The starting design is an antibody Fv modelled against the putative DNA-binding transcriptional regulator YafY from Nocardioidaceae, where it sits across a set of strands and the loops beside them. All structures and binding effects described here are computed, and none has been measured.

Target sequence: MDVVVNEARLNRTVLLTARESDGSTETREVEPYSIRPGAAGKPDRLFAYCLQRASIRSWHLVNLISAEATGNPFEPRWAVEL

Starting design: VH: EVQLVESGGGLVQPGRSLRLSCAASGFTFSDHDMHWVRQVPGKGLEWVSGINGKGSITGYVKSVKGRFTISRDNAKNSLYLQMNSLRAEDTALYYCVKLGPSPDSALENTSWGQGTLVTVSS VL: DIQMTQSPSTLSASVGDRVTITCRASQSVDDFLAWYQQKPGKAPKFLIYKASTLNRGTPSRFSGSGDGTEFSLTISSLQPDDFATYYCLEGSGGRLTFGQGTKVEIK

Folding the sequences together gives this model.
Amino acid sequence: MDVVVNEARLNRTVLLTARESDGSTETREVEPYSIRPGAAGKPDRLFAYCLQRASIRSWHLVNLISAEATGNPFEPRWAVEL
Amino acid sequence: EVQLVESGGGLVQPGRSLRLSCAASGFTFSDHDMHWVRQVPGKGLEWVSGINGKGSITGYVKSVKGRFTISRDNAKNSLYLQMNSLRAEDTALYYCVKLGPSPDSALENTSWGQGTLVTVSS
Amino acid sequence: DIQMTQSPSTLSASVGDRVTITCRASQSVDDFLAWYQQKPGKAPKFLIYKASTLNRGTPSRFSGSGDGTEFSLTISSLQPDDFATYYCLEGSGGRLTFGQGTKVEIK
Repeated sequence: MDVVVNEARLNRTVLLTARESDGSTETREVEPYSIRPGAAGKPDRLFAYCLQRASIRSWHLVNLISAEATGNPFEPRWAVEL
Repeated sequence: EVQLVESGGGLVQPGRSLRLSCAASGFTFSDHDMHWVRQVPGKGLEWVSGINGKGSITGYVKSVKGRFTISRDNAKNSLYLQMNSLRAEDTALYYCVKLGPSPDSALENTSWGQGTLVTVSS
Repeated sequence: DIQMTQSPSTLSASVGDRVTITCRASQSVDDFLAWYQQKPGKAPKFLIYKASTLNRGTPSRFSGSGDGTEFSLTISSLQPDDFATYYCLEGSGGRLTFGQGTKVEIK
């Protein structure tokens, strides 16, 4: 999470690796924007724009495996609240 | 209270231009993505264009890309749609739509104007 | 781009019926899905967000379910005020994608 927060504050993308619901592992380049509490009984969620899907996604924090800085800049679509 | 008031619609011939405006009040306009959505009477809703709060990122449906330009003036709390090279298929009621201020709340508490009618016919 | 496929396109029902409308996304939209009601001559009215959370003022007979690619809107006991057209909406990519609409008509 430190990489996600630090790079987001610098308006730089992150390579985010996470476990998917089918048990597979996927890596996506993302623009990170916020972390929000989950609904009652659910984990906290990271909200980020996925460049591959060209859409916002959320990830439960417990499913995140790794985050790597890319050095690639992004123009924020929304305020970065991290 | 959120208010969105569209104007600038009317009857025009094909190939001509119109500029739609949407006056916004009751919220911090610059914090919110704004969109134009159109509806042919008796038909479904179609997204036309969107713009982020800063005005730095825009999007368009394929059928209007290159002809329509979305813009906003955050000092005047106003959203615009410049519509050039109008075609008969652009005939519709055009709604101004406010989204929530964050990507995690975009669809929460959306607001819609009453629409302004654009009729393109010879 | 994400495509939203809504079914049925028209649904005939009587007051008191339980009705279900479905919406399918071409790729996962997580829970970023809203449902709208529209009556002739009126702007769409916001009913449900995050797939299943009722907007303030939405009657409790409305419920939403689903996540990912399959979503439904259910009206447990149809009332006269519920004859309208319903749309699902996805808005995760800086654009809005609507389903084609479901017109709920009196039988």

HC and LC mark residues of the binder's heavy and light chains, numbered sequentially along each chain rather than by an antibody scheme.

In CDR-H3, HC Pro103 rests against target Tyr33, Ile56 and Trp78, HC Asp104 lies on target Phe47 and forms a salt bridge with target Arg36, and HC Ser102 hydrogen-bonds to target Glu81. HC Asp33 and HC Ile57 reach a target loop at Trp78 and Arg77, respectively. LC Phe32 covers target Phe47, Ile56 and Arg57, while LC Ser92 pairs backbone to backbone with target Ile56. Polar residues of CDR-L1 meet target Arg45, Arg53 and Ser58. This design is the first baseline.

## Mutant 1: LC 28 and 31

Changing LC serine 28 to aspartate and LC aspartate 31 to isoleucine, both in CDR-L1, is predicted to be tolerated, with no clear gain. LC Asp28 keeps the backbone hydrogen bond to target Arg53 and adds packing and a salt bridge. LC Ile31 lies against target Arg45 but cannot keep the salt bridge there, and HC Asp33 loses its bond to target Trp78. Gains and losses may simply cancel. The baseline stays.

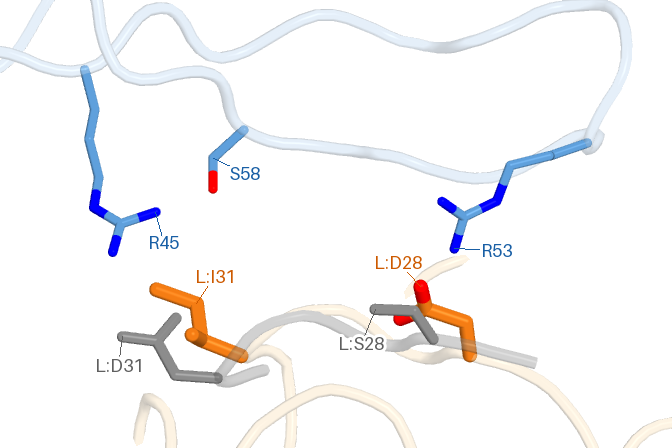
LC serine 28 to aspartate and aspartate 31 to isoleucine near target Arg45 and Arg53, with old side chains gray, new ones orange and target residues blue. These views use one predicted model apiece and draw its polar contacts as dashes; the text counts only contacts that most of the models share.

## Mutant 2: LC 32

With LC phenylalanine 32 to methionine in CDR-L1, the modelled interaction is about as strong as before. The ring touches target Phe47, Ile56 and Arg57, whereas methionine keeps only Ile56. Both side chains are hydrophobic, but the contacts do not explain why the narrower coverage costs so little. The baseline is unchanged.

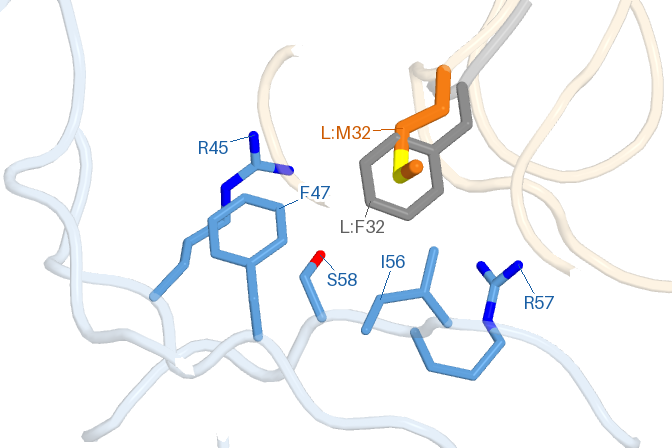
LC phenylalanine 32 to methionine beside target Phe47, Ile56 and Arg57.

## Mutant 3: HC 56 and LC 93

HC serine 56 to arginine in CDR-H2, together with LC glycine 93 to leucine in CDR-L3, is expected to reduce affinity greatly. In the baseline, the serine only grazes target Glu75 and Pro76, and the glycine lightly touches target Tyr49, Ala54, Ser55 and Ile56. The mutant cannot be placed reliably on the target, so its contacts are unknown. Added bulk may be the trouble, but this pair does not show at which position. Neither substitution is kept.

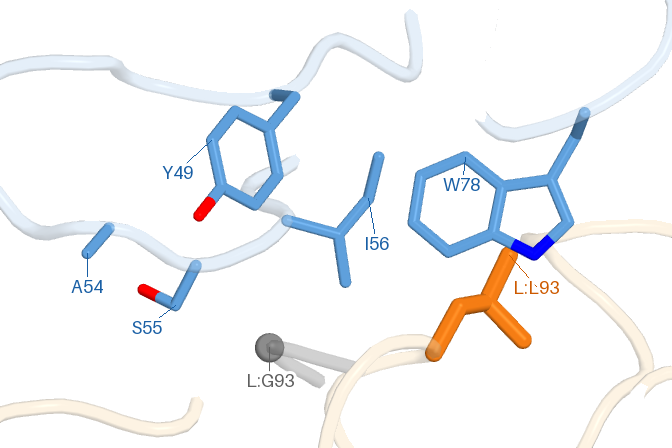
LC glycine 93 to leucine, overlaid on the baseline pose near target Tyr49, Ala54, Ser55 and Ile56.

## Mutant 4: HC 104

The substitution of HC aspartate 104 to arginine in CDR-H3 is predicted to be severely damaging. Aspartate packs against target Arg36 and Phe47 and pairs with the charge of Arg36. No dependable binding geometry emerges for the mutant. A likely reason is that the charge reversal turns attraction into repulsion, so the baseline retains aspartate.

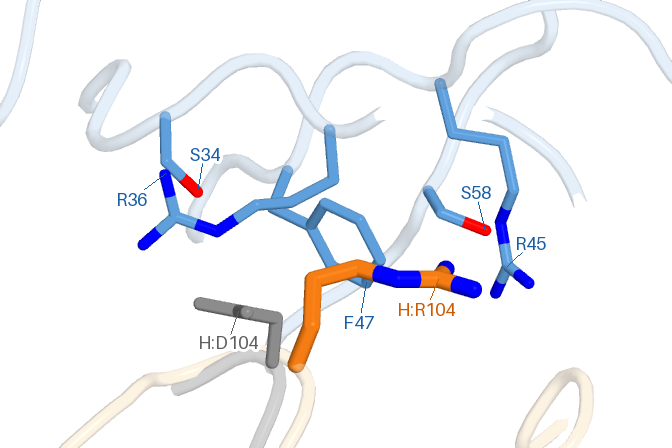
HC aspartate 104 to arginine, overlaid on the baseline pose near target Ser34, Arg36 and Phe47.

## Mutant 5: HC 33

HC aspartate 33 to asparagine in CDR-H1 is expected to enhance affinity. The hydrogen bond to target Trp78 gives way to one with the backbone of target Arg77. Asparagine is similar in size to aspartate, but it is neutral and can donate hydrogen bonds, which may suit the backbone of this loop.

Other contacts shift too and may contribute. HC Asn52 gains a hydrogen bond to the backbone of target Pro76, and HC Ser102 gains one to target Arg36. LC Asp30 loses a bond to target Ser58 but forms a salt bridge with target Arg53. This mutant becomes the baseline.

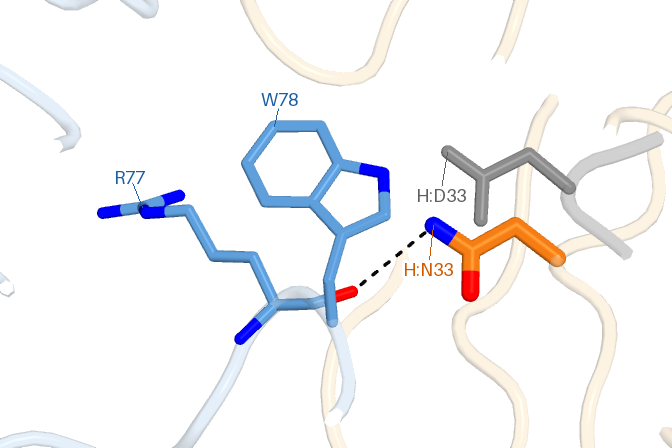
HC aspartate 33 to asparagine beside target Arg77 and Trp78.

## Mutant 6: HC 57 and 102

Combining HC isoleucine 57 to glutamine in CDR-H2 with HC serine 102 to lysine in CDR-H3 makes the modelled interaction much weaker. Isoleucine lies against target Glu75 and Arg77; glutamine stays on Glu75 and bonds to its backbone, but gives up Arg77. Lysine replaces serine's hydrogen bonds to target Arg36 and Glu81 with packing and a salt bridge to Glu81, bringing its positive charge close to Arg36. LC Asp30 also trades its bridge with target Arg53 back for the bond to target Ser58. Repulsion, lost packing or both could be responsible, and the pair is dropped.

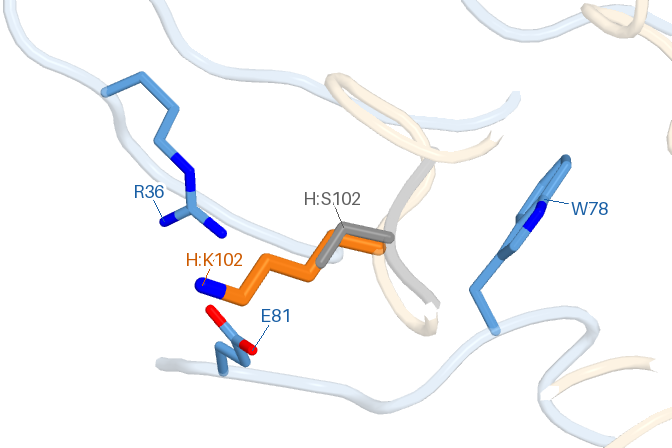
HC serine 102 to lysine with target Arg36, Trp78 and Glu81.

## Mutant 7: HC 102 and LC 92

HC serine 102 to tyrosine, made alongside LC serine 92 to threonine in CDR-L3, is predicted to be advantageous. Tyrosine gives up the hydrogen bonds to target Arg36 and Glu81 and instead rests against target Ala79 and Glu81. Next door, HC Pro101 gains a backbone-to-backbone hydrogen bond with target Ala79. Threonine preserves the backbone pairing with target Ile56. The broad ring may help seat CDR-H3 on the target loop, although the gain cannot be assigned to either substitution alone. Both enter the baseline.

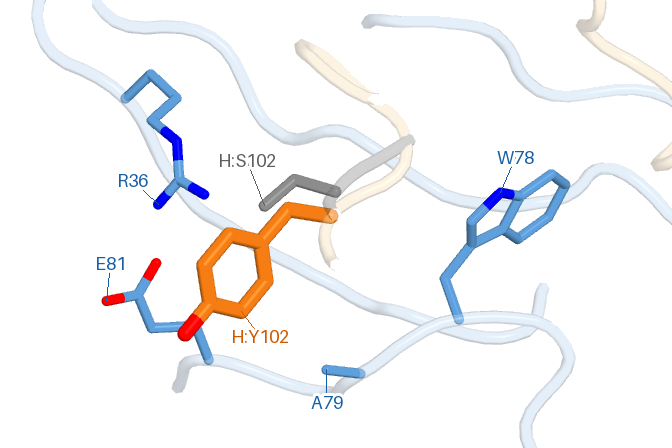
HC serine 102 to tyrosine with target Arg36, Ala79 and Glu81.

## Mutant 8: HC 33

On changing HC asparagine 33 to methionine, the modelled interaction gets weaker. Methionine packs against target Arg77 and Trp78, and HC Asn52 also settles against Arg77, but the hydrogen bond to that residue's backbone disappears. Nonpolar contact apparently does not make up for a well-placed polar bond here. Asparagine stays.

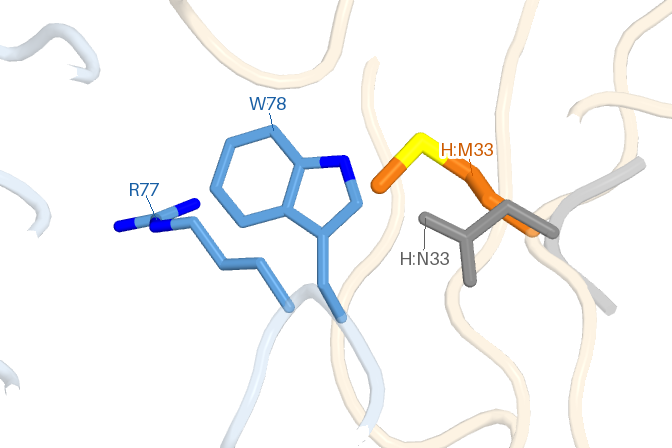
HC asparagine 33 to methionine beside target Arg77 and Trp78.

## Mutant 9: HC 104

HC aspartate 104 to glutamate is expected to leave affinity essentially unchanged. In the current baseline, aspartate hydrogen-bonds to target Ser34, lies against target Arg36 and Phe47, and forms the salt bridge with Arg36. Glutamate reproduces all of this, suggesting that the site accommodates a longer side chain if the carboxylate remains. The baseline keeps aspartate.

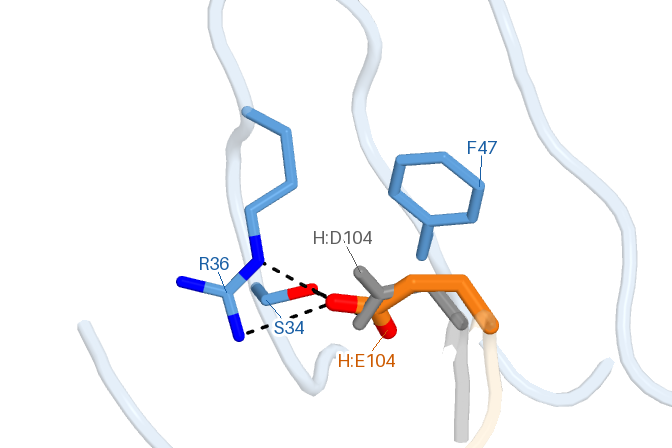
HC aspartate 104 to glutamate with target Ser34, Arg36 and Phe47.

## Mutant 10: LC 93

LC glycine 93 to leucine, now on its own, is predicted to be highly damaging. Glycine only brushes target Ala54, Ser55 and Trp78. Leucine packs against target Ser55, and LC Thr92 gains contact with target Ile56, so the contacts do not explain the loss. The loop may need glycine's small size or backbone freedom. This substitution could also account for mutant 3, although the effect of HC Arg56 remains unknown. Glycine is retained.

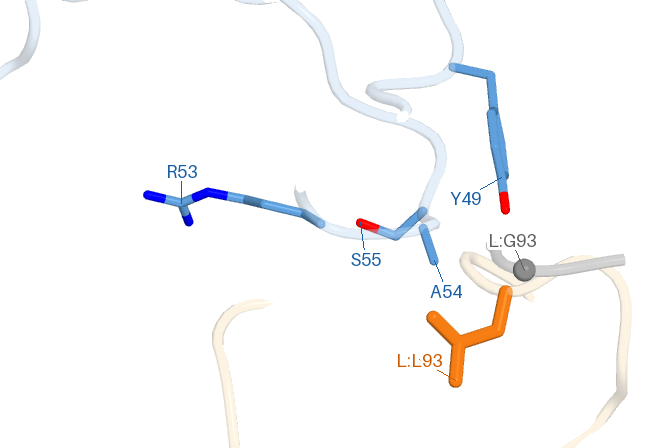
LC glycine 93 to leucine near target Tyr49, Arg53, Ala54 and Ser55.

## Mutant 11: LC 92

Changing LC threonine 92 to glutamine is expected to reduce affinity. The backbone pairing with target Ile56 survives, and glutamine adds a side-chain hydrogen bond to the same residue's backbone. The contacts alone give no reason for a loss, though ordering a long, flexible side chain may cost more than the bond returns. Threonine stays.

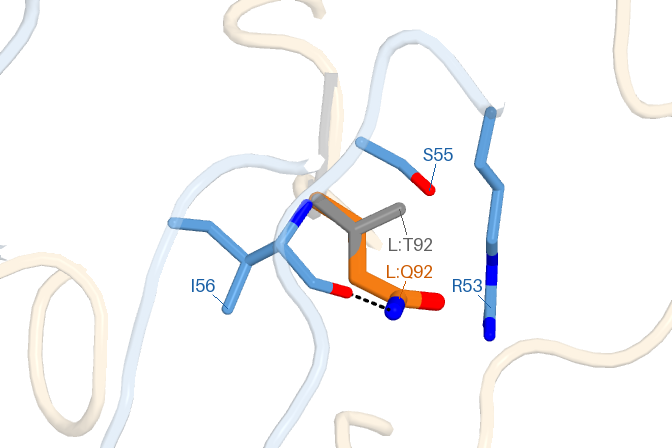
LC threonine 92 to glutamine near target Arg53, Ser55 and Ile56.

## Mutant 12: HC 33

HC asparagine 33 to valine is predicted to be damaging. Valine cannot make asparagine's hydrogen bond to the backbone of target Arg77, and it scarcely reaches Arg77 or Trp78. HC Asn52 again gains packing against target Arg77. Methionine and valine differ in shape but both lack the amide, which points to the missing bond as the shared cause. The baseline stands.

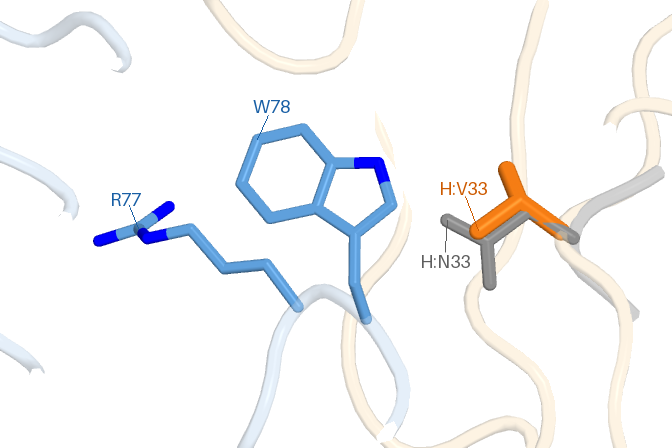
HC asparagine 33 to valine beside target Arg77 and Trp78.

## Mutant 13: HC 103

With HC proline 103 to glutamate in CDR-H3, the modelled interaction gets far weaker. Proline nestles among target Tyr33, Ile56 and Trp78, whereas the mutant has no trustworthy placement. Glutamate would bring a charge into a largely nonpolar patch and remove proline's restraint on the loop, and either could matter. Proline is kept.

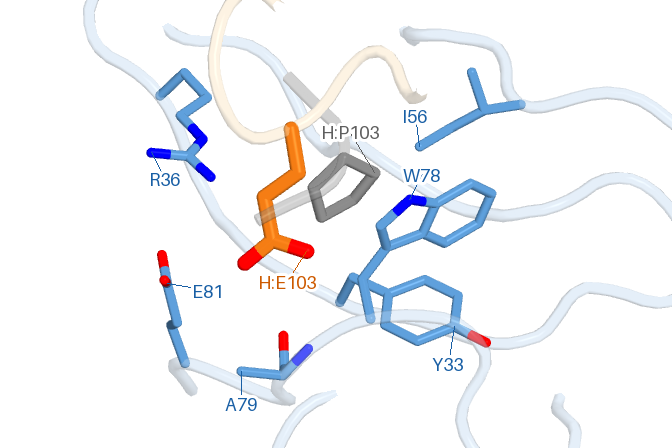
HC proline 103 to glutamate with target Tyr33, Ile56 and Trp78.

## Mutant 14: LC 32

LC phenylalanine 32 to methionine, repeated on the current baseline, is expected to enhance affinity. Methionine gives up the ring's contact with target Arg57 but touches both target Phe47 and Ile56, whereas in mutant 2 it reaches only Ile56. The substitutions adopted in between may shift the interface enough for this flexible side chain to fit better. A neutral result on one background therefore need not hold on another. Methionine joins the baseline.

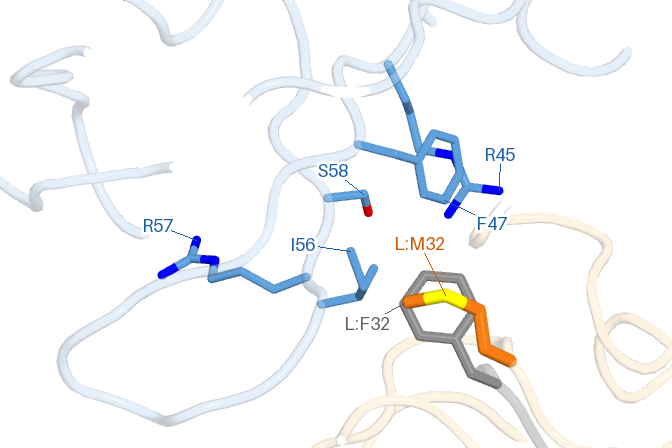
LC phenylalanine 32 to methionine with target Phe47, Ile56 and Arg57.

## Mutant 15: HC 102 and LC 28

Together, HC tyrosine 102 to arginine and LC serine 28 to threonine weaken the modelled interaction. Arginine forms a salt bridge with target Glu81 but, like the earlier lysine, sits near the positive target Arg36. Target Ala79 loses both the tyrosine's packing and the backbone bond from HC Pro101. LC Thr28 loses the backbone hydrogen bond to target Arg53 and hardly touches it. Position 102 appears to disfavor positive charge, though neither basic residue is tested alone. Neither substitution is carried forward.

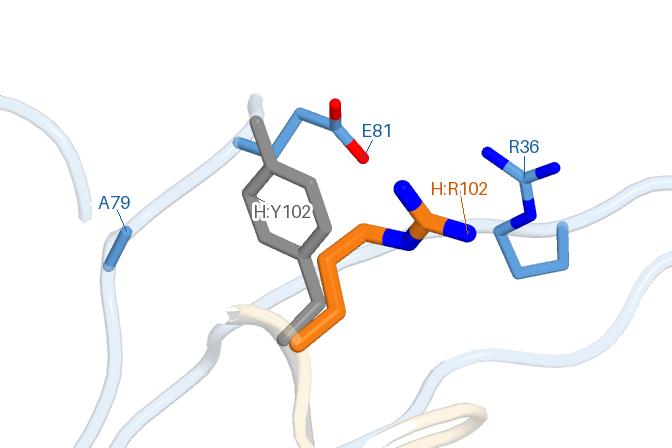
HC tyrosine 102 to arginine with target Arg36, Ala79 and Glu81.

## Mutant 16: HC 104

HC aspartate 104 to isoleucine is expected to reduce affinity. Isoleucine still lies against target Arg36 and Phe47, but loses the salt bridge and the hydrogen bond to target Ser34. The predictions here follow charge: another acid is tolerated, a nonpolar residue is worse, and a basic one is far worse. Aspartate remains.

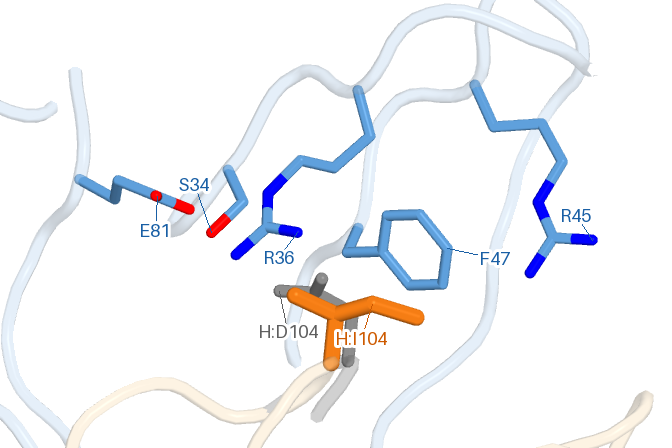
HC aspartate 104 to isoleucine with target Ser34, Arg36 and Phe47.

## Mutant 17: LC 94

The substitution of LC glycine 94 to threonine in CDR-L3 is predicted to be damaging. Glycine skims target Trp78 and threonine skims target Arg77, so direct contacts offer little explanation. A beta-branched residue may disturb a loop shape that glycine allows. The substitution is not adopted.

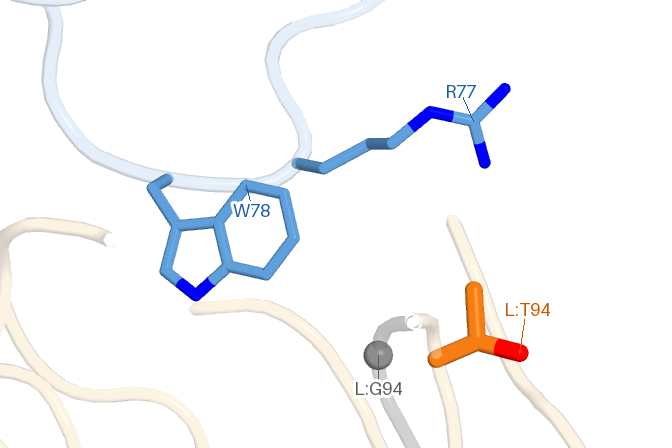
LC glycine 94 to threonine near target Arg77 and Trp78.

## The final design and what the target favors

The best design is mutant 14, which has a confidently modelled interface and is predicted to be far better than the start. It carries HC aspartate 33 to asparagine, HC serine 102 to tyrosine, LC phenylalanine 32 to methionine and LC serine 92 to threonine.

Final design: VH: EVQLVESGGGLVQPGRSLRLSCAASGFTFSDHNMHWVRQVPGKGLEWVSGINGKGSITGYVKSVKGRFTISRDNAKNSLYLQMNSLRAEDTALYYCVKLGPYPDSALENTSWGQGTLVTVSS VL: DIQMTQSPSTLSASVGDRVTITCRASQSVDDMLAWYQQKPGKAPKFLIYKASTLNRGTPSRFSGSGDGTEFSLTISSLQPDDFATYYCLEGTGGRLTFGQGTKVEIK

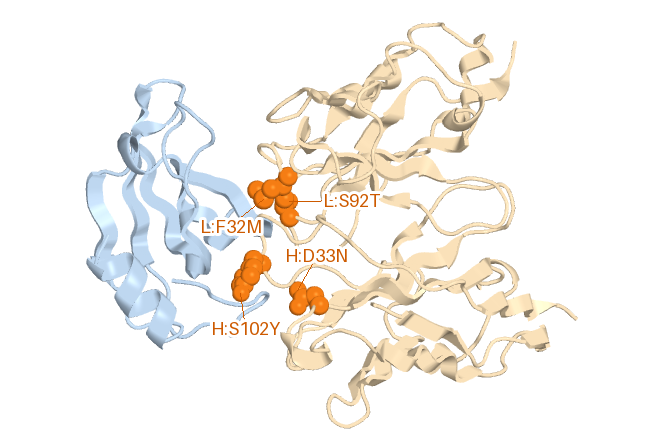
The whole final complex, with the target pale blue, the binder pale orange and the side chains that differ from the start as orange spheres.

In CDR-H3, the predictions favor proline at HC 103 against target Tyr33, Ile56 and Trp78, and an acid at HC 104 facing target Ser34 and Arg36. Along the target loop, they favor asparagine at HC 33, bonding to the backbone of target Arg77. Tyrosine at HC 102, against target Ala79 and Glu81, is favored in combination with the compact threonine at LC 92, whose backbone pairs with target Ile56. LC 32 suits a hydrophobic side chain over target Phe47 and Ile56, with methionine preferred once the other substitutions are present.

The predictions argue against removing or reversing the charge at HC 104, placing an acid at HC 103, using nonpolar residues at HC 33, lengthening LC 92 to glutamine, or adding bulk at the glycines of LC 93 and 94. Less certainly, they disfavor positive charge at HC 102, where reaching target Glu81 also means approaching target Arg36. On this surface, added contacts alone are a poor guide to predicted affinity, and matching charge, backbone hydrogen bonds and loop shape appear to matter more.